A glutamate just after the N-terminus stands out on this face of the target, an integrase DNA-binding domain-containing protein from Enterobacterales. It lies in a loop, beside a patch of aromatic side chains and a helix bearing a lysine. The binder is a nanobody, numbered sequentially along its chain. Nothing here is measured: every structure and effect is a prediction.

Target: METFKFTKAKLESLPPAERGQVEYGDTVVNGLRIRIGTSGVKSFCISRKRNGKFIRAILGRFPDLSIDNARAKALEVLG

Starting nanobody: DVQLQASGGGSVQAGGSLRLSCVASQNISKFLMLGWYRQVPGSQRERVALIMLGDAEYAGSVEGRFTISRDNAKNSIYLQMNNLKPEDSAVYYCRAEDRRIYWGQGTQVTVSS

Predicted structure:
Amino acid sequence: METFKFTKAKLESLPPAERGQVEYGDTVVNGLRIRIGTSGVKSFCISRKRNGKFIRAILGRFPDLSIDNARAKALEVLG
Amino acid sequence: DVQLQASGGGSVQAGGSLRLSCVASQNISKFLMLGWYRQVPGSQRERVALIMLGDAEYAGSVEGRFTISRDNAKNSIYLQMNNLKPEDSAVYYCRAEDRRIYWGQGTQVTVSS
């Protein structure tokens, strides 16, 4: 999974997935991801491994949920 | 399909410099992301540098020493590596991504103390 510092311009540049979904990680908040499906809908989500299990949750859609707010939500959930 | 050919590796003493090159078989101006990765035998590939929308990001261990760049006219991506350390010894791979991921075959960098 590729990572980069999330910015509005970079997230807007992400194309729809060819099939399934594509995820990228934020370098600012470890565990925050952006997921893009074939429709081009972009959803912030989290993924963290704890005690051998993955914690996964959807936080909201970009750009309705801002990057700053997505980071804040991710930090709340990831602790 | 896009093919990437990496070159410029070699042996150098600690403190030295090398410049890696990666030539693409097609126009690189259309790629979303361009980057360099490295791998030591027995370990996973790790990202060294990424360029996206003119912004460069680096692994913390190489920041301030390595510079990624691109030349669209030559369909080439570069990695300037300064102040090399033995820990930088690895096979270096260029990577390009649009909607698919393309890898070069790698070039060996060996830094002796």

That glutamate is the target's E2, which initially forms salt bridges with the binder's R47 and R95 and a hydrogen bond with its Y37. The binder's M33 and M52 lie against the target's F4, while its D55 and E57 pair with the target's K10. Every replacement is made in the binder, starting from the running best.

What do L53A in CDR2 and D98G in CDR3 do together?

Prediction: The variant is a better predicted binder and becomes the running best. Alanine keeps leucine's packing against the target's A9 and K10, while glycine gives up only a glancing contact with its P15. The binder's L32 now reaches P15, though R100 loses its salt bridge to the target's E18. Trimming two side chains may help the loops settle, but neither replacement can be credited alone.

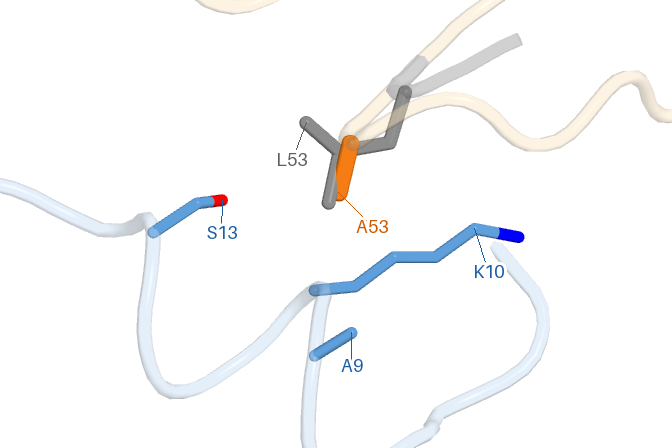
L53A beside the target's A9, K10 and S13, with the old side chain gray, the new one orange and target residues blue. In every panel, a dashed line is a polar contact in that particular model; the description keeps to bonds found in a majority of the models.

How does E97D, in CDR3, compare?

Prediction: The modelled interaction gets much weaker, and no reliable pose emerges. E97 hydrogen-bonds to the target's Y24. Aspartate, one carbon shorter, may fall short of that partner while still holding a negative charge near the target's E2.

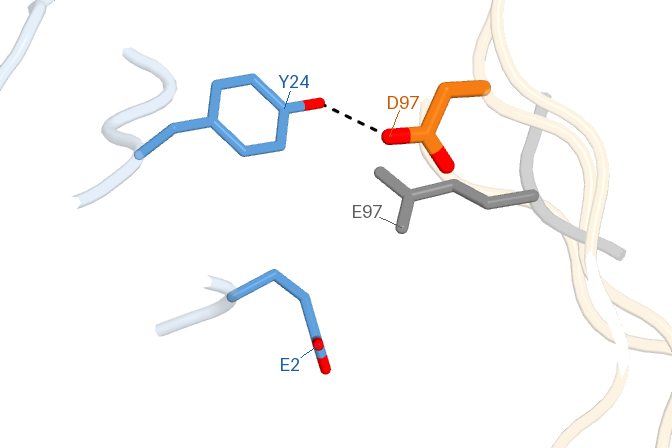
E97D with the target's E2 and Y24.

What follows from L32Y in CDR1 with R95F in CDR3?

Prediction: This variant is far inferior by the score, and its placement is uncertain. L32 rests against the target's S13, L14 and P15, and R95 forms a salt bridge with its E2. Phenylalanine cannot supply that charge, and tyrosine may crowd the space that leucine occupies.

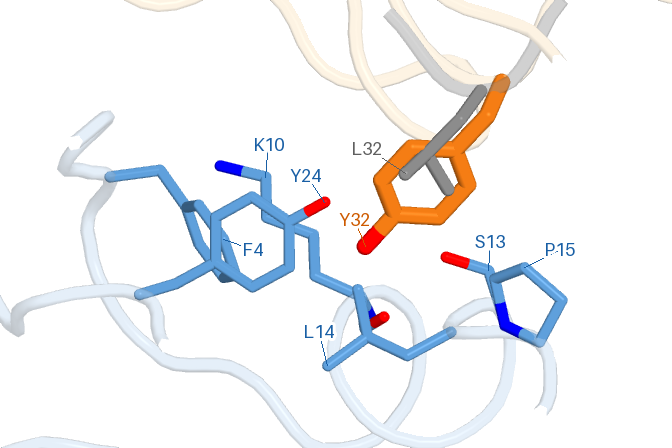
L32Y, overlaid on the earlier design's pose, with the target's F4, K10, S13, L14, P15 and Y24.

And L32W with R95N, at the same positions?

Prediction: The pair is predicted to destabilize the complex greatly, again without a trustworthy pose. Asparagine is polar but short and neutral, and tryptophan is bulkier still. Both variants combine a large ring at 32 with the loss of a charged partner for the target's E2, so the two possible causes stay entangled.

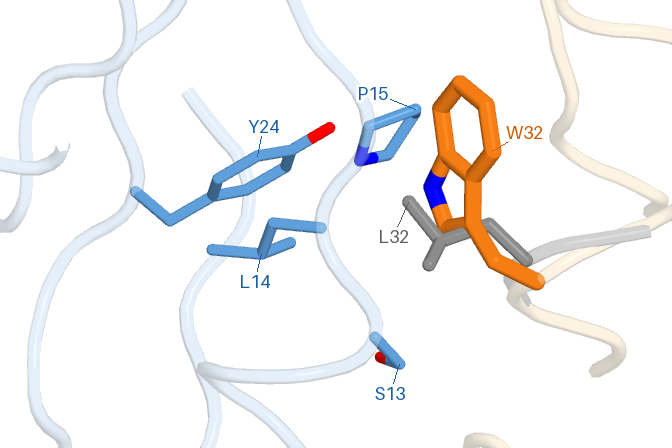
L32W, overlaid on the earlier design's pose, with the target's S13, L14, P15 and Y24.

What is the effect of L50P and A53S in CDR2?

Prediction: The result is a much poorer predicted binder that cannot be placed with confidence. L50 only grazes the target's T3 and F4, so proline may act by distorting the binder's own backbone. Serine also adds a hydroxyl where alanine's methyl meets the target's A9 and K10.

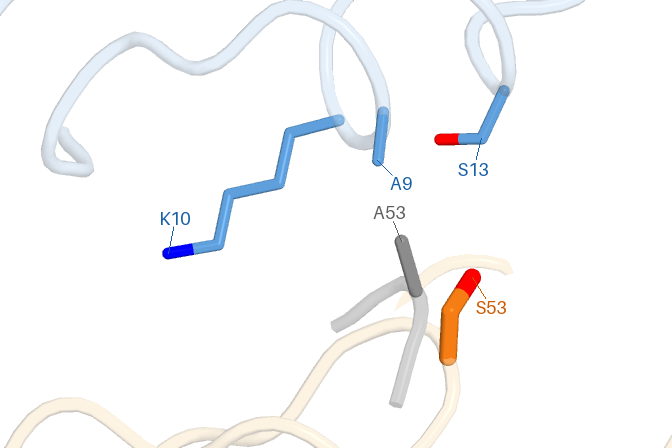
A53S, overlaid on the earlier design's pose, with the target's A9, K10 and S13.

What happens with the charge reversal E97R?

Prediction: The modelled interaction gets stronger, and E97R joins the running best. Glutamate's hydrogen bond to the target's Y24 gives way to packing and a salt bridge with its E2. The binder's Y37 and R47 lose their bonds to E2, while L32 gains contact with Y24. A long, positive side chain appears to suit this acidic neighbourhood.

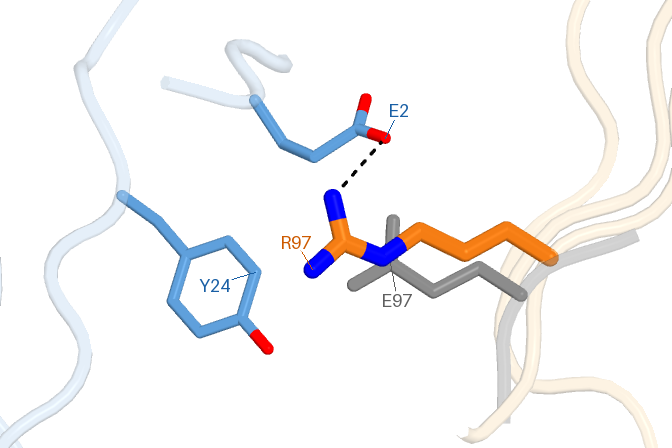
E97R with the target's E2 and Y24.

How does the complex respond to L50N with R97K?

Prediction: The variant is inferior by the score. Lysine still lies against the target's E2 but lacks arginine's salt bridge, although the binder's R47 regains its own. Asparagine drops a faint contact with the target's F4. Arginine's broad guanidinium group may engage E2 better than an amine does, but L50N could share responsibility.

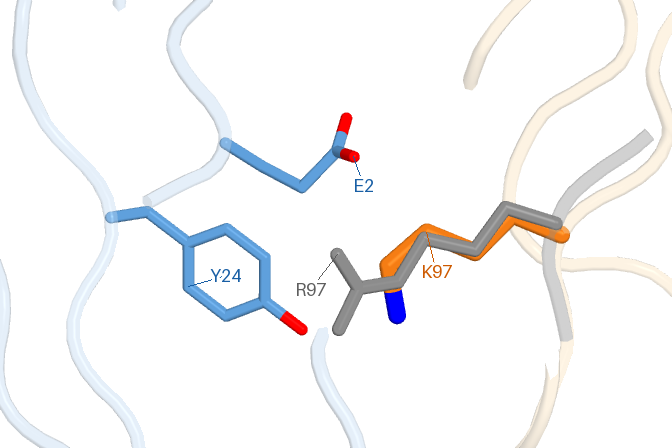
R97K with the target's E2 and Y24.

What does E57T do in CDR2?

Prediction: It is predicted to destabilize the complex. Glutamate packs against the target's F4, hydrogen-bonds to the backbone of K5 and forms a salt bridge with K10. Threonine merely brushes K10, suggesting that this position needs reach, charge or both.

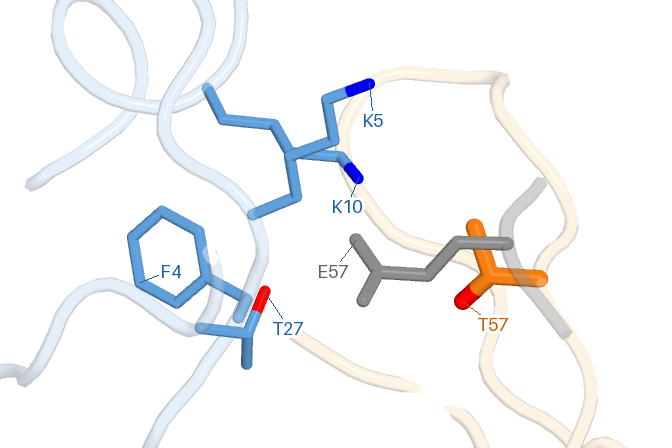
E57T with the target's F4, K5, K10 and T27.

How does M52F fare in the same loop?

Prediction: It makes a poorer predicted binder. Phenylalanine touches the same target residues as methionine: F4, K10 and L14. However, the binder's L32 loses contact with the target's L14 and Y24, and A53 with its A9. Despite gains elsewhere, the rigid ring may push its neighbours out of place.

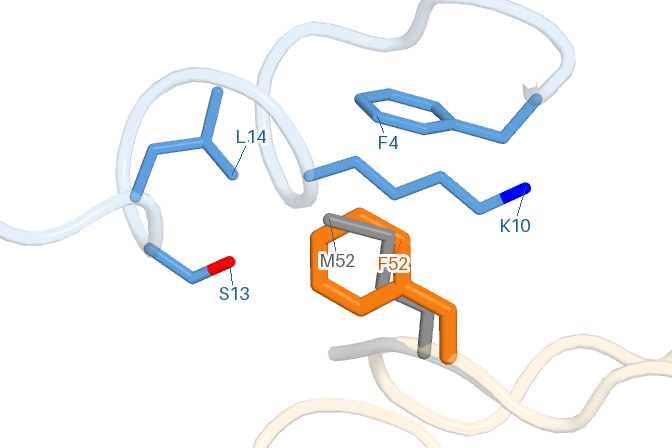
M52F with the target's F4, K10, S13 and L14.

What about D55S, also in CDR2?

Prediction: The modelled interaction is essentially unchanged, and the running best keeps aspartate. In this design D55 only skims the target's T7 and K10, and serine likewise skims K10. With E57 already pairing with that lysine, a second acid may add little.

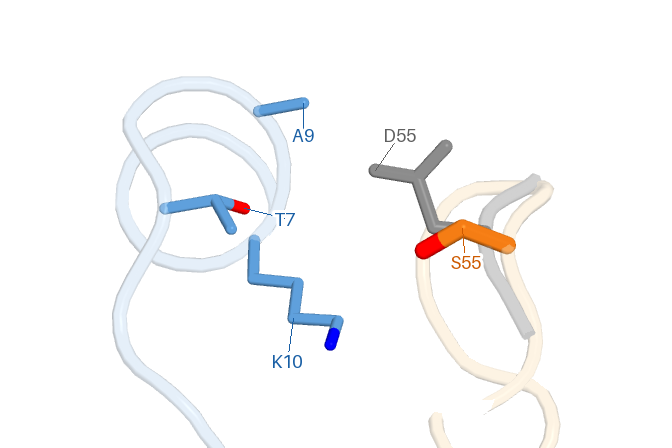
D55S with the target's T7, A9 and K10.

What comes of R97Y?

Prediction: By the score it is far inferior, and no dependable pose is found. Tyrosine cannot reproduce arginine's salt bridge to the target's E2. Since the original glutamate holds a pose without that bridge, the ring's shape may also be a problem.

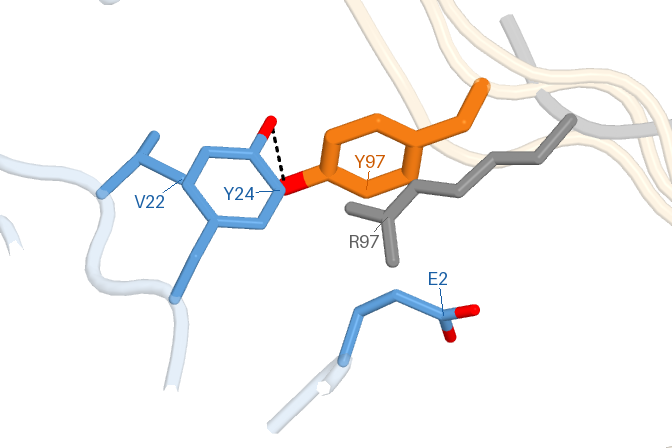
R97Y with the target's E2, V22 and Y24.

Where does M52I leave the design?

Prediction: The modelled interaction gets weaker. Isoleucine keeps contact with the target's F4 and K10 but misses L14, and the binder's A53 again parts from the target's A9. Taken with M52F, this suggests that methionine's flexible, unbranched chain matters beyond simple hydrophobicity.

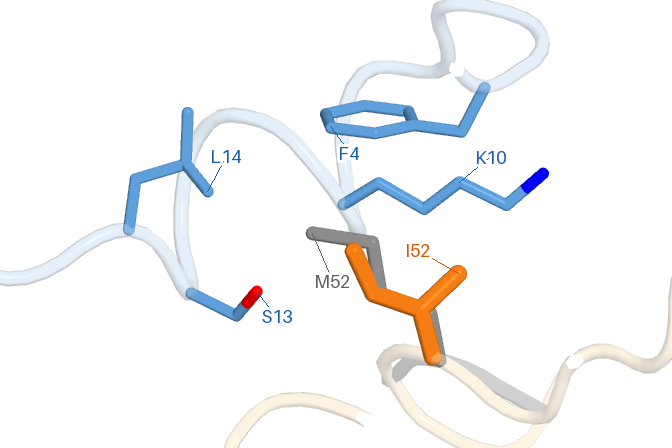
M52I with the target's F4, K10, S13 and L14.

What do S29T and L32P do in CDR1?

Prediction: This variant is superior by the score, and both replacements enter the running best. Neither residue at 29 has a lasting target contact, and proline touches only the target's S13, where leucine meets L14, P15 and Y24. The binder's Y37 and R47 recover their bonds to the target's E2, while R99 loses its hold on E18. Proline may favourably shape the loop, though its effect is not separated from threonine's.

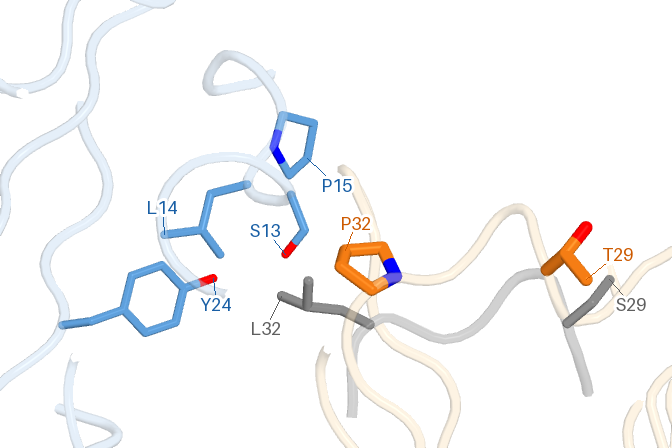
L32P and S29T with the target's S13, L14, P15 and Y24.

How does P32E combined with L50Y turn out?

Prediction: It is a far poorer predicted binder. Residue 32 trades the target's S13 for P15. Tyrosine, where leucine hardly reaches the target, packs against F4 and hydrogen-bonds to the K5 backbone. Yet the binder's M33 loses the target's Y24, Y37 loses E2 and D55 loses its packing on K10. The new contacts may come at the expense of the overall fit.

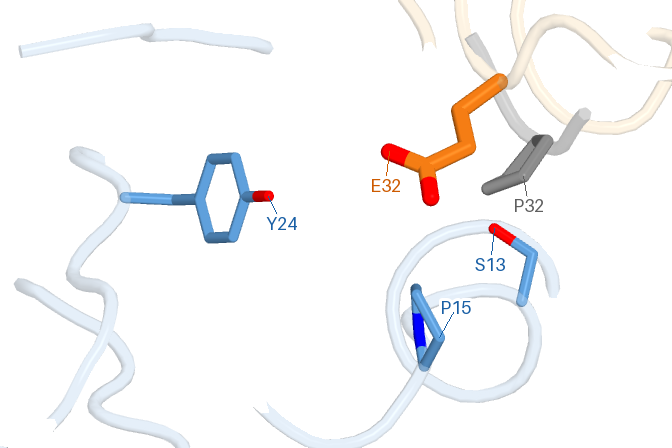
P32E with the target's S13, P15 and Y24.

What results from A53L in CDR2 with R99K in CDR3?

Prediction: The variant is level by the score, so the running best stands. Leucine adds the target's S13 to its contacts with A9 and K10. Lysine keeps P15 but loses arginine's hydrogen bonds to the backbone of P16 and A17. The effects may cancel, or both may be small.

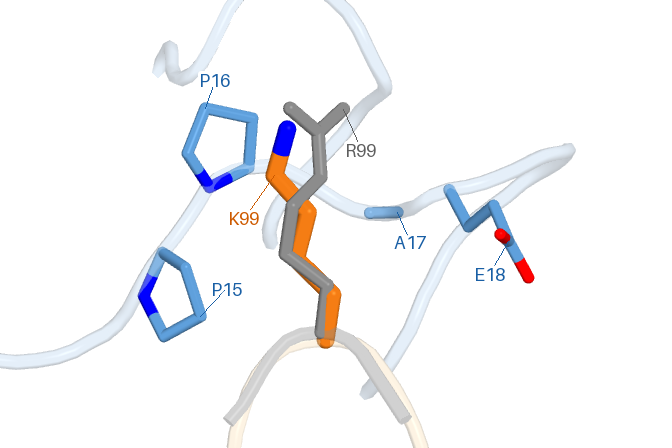
R99K with the target's P15, P16, A17 and E18.

What happens when CDR2 takes D55V and E57P?

Prediction: The pair is predicted to destabilize the complex severely, leaving the pose unresolved. Both acids form salt bridges with the target's K10 in the running best, and neither replacement can. Proline may also bend the backbone. The earlier single replacements point to 57 as the more sensitive position, though valine's share is unknown.

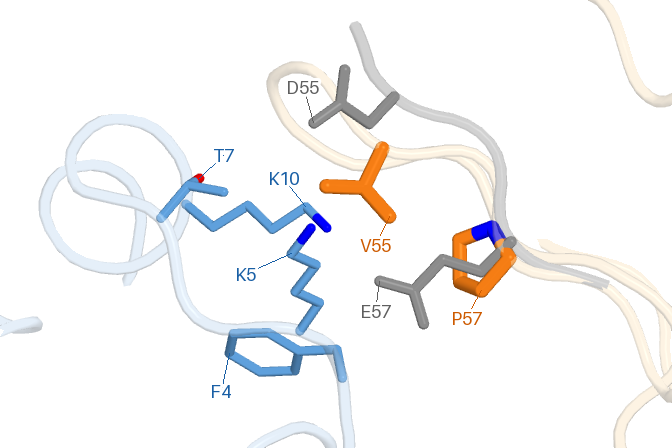
E57P and D55V, overlaid on the earlier design's pose, with the target's F4, K5, T7 and K10.

The overall best carries S29T, L32P, L53A, E97R and D98G. It is a far better predicted binder than the start, with a confidently modelled interface.

Final nanobody: DVQLQASGGGSVQAGGSLRLSCVASQNITKFPMLGWYRQVPGSQRERVALIMAGDAEYAGSVEGRFTISRDNAKNSIYLQMNNLKPEDSAVYYCRARGRRIYWGQGTQVTVSS

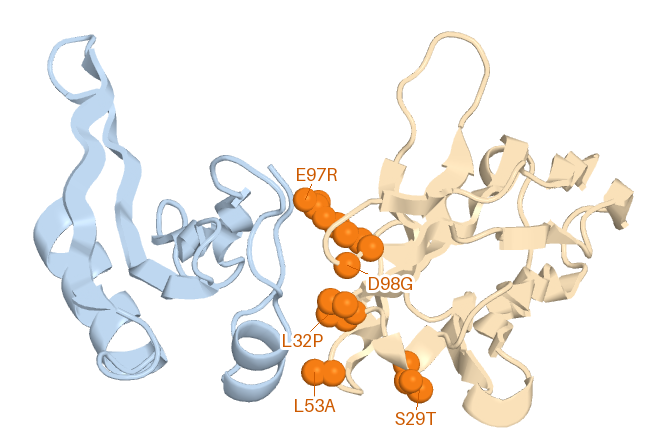
The whole final complex, with the target pale blue, the binder pale orange and side chains that differ from the start as orange spheres.

The predictions favor a binder that surrounds the target's E2 with arginines at 47, 95 and 97, supported by Y37. The clearest case is R97, which in the final model also packs against and hydrogen-bonds to the target's Y24. Around the target's F4, they favor flexible methionine at 52, with M33 alongside. The target's K10 is best served by glutamate at 57, while 55 tolerates serine. At the edge, the binder's P32 and A53 meet the target's helix, and R99 and R100 meet its P15 to E18 loop.

The predictions argue against aspartate or tyrosine at 97, a ring or branched chain at 52, and threonine at 57. More tentatively, because these come only in pairs, they discourage large aromatics or glutamate at 32, neutral residues at 95, tyrosine at 50, and proline at 50 or 57.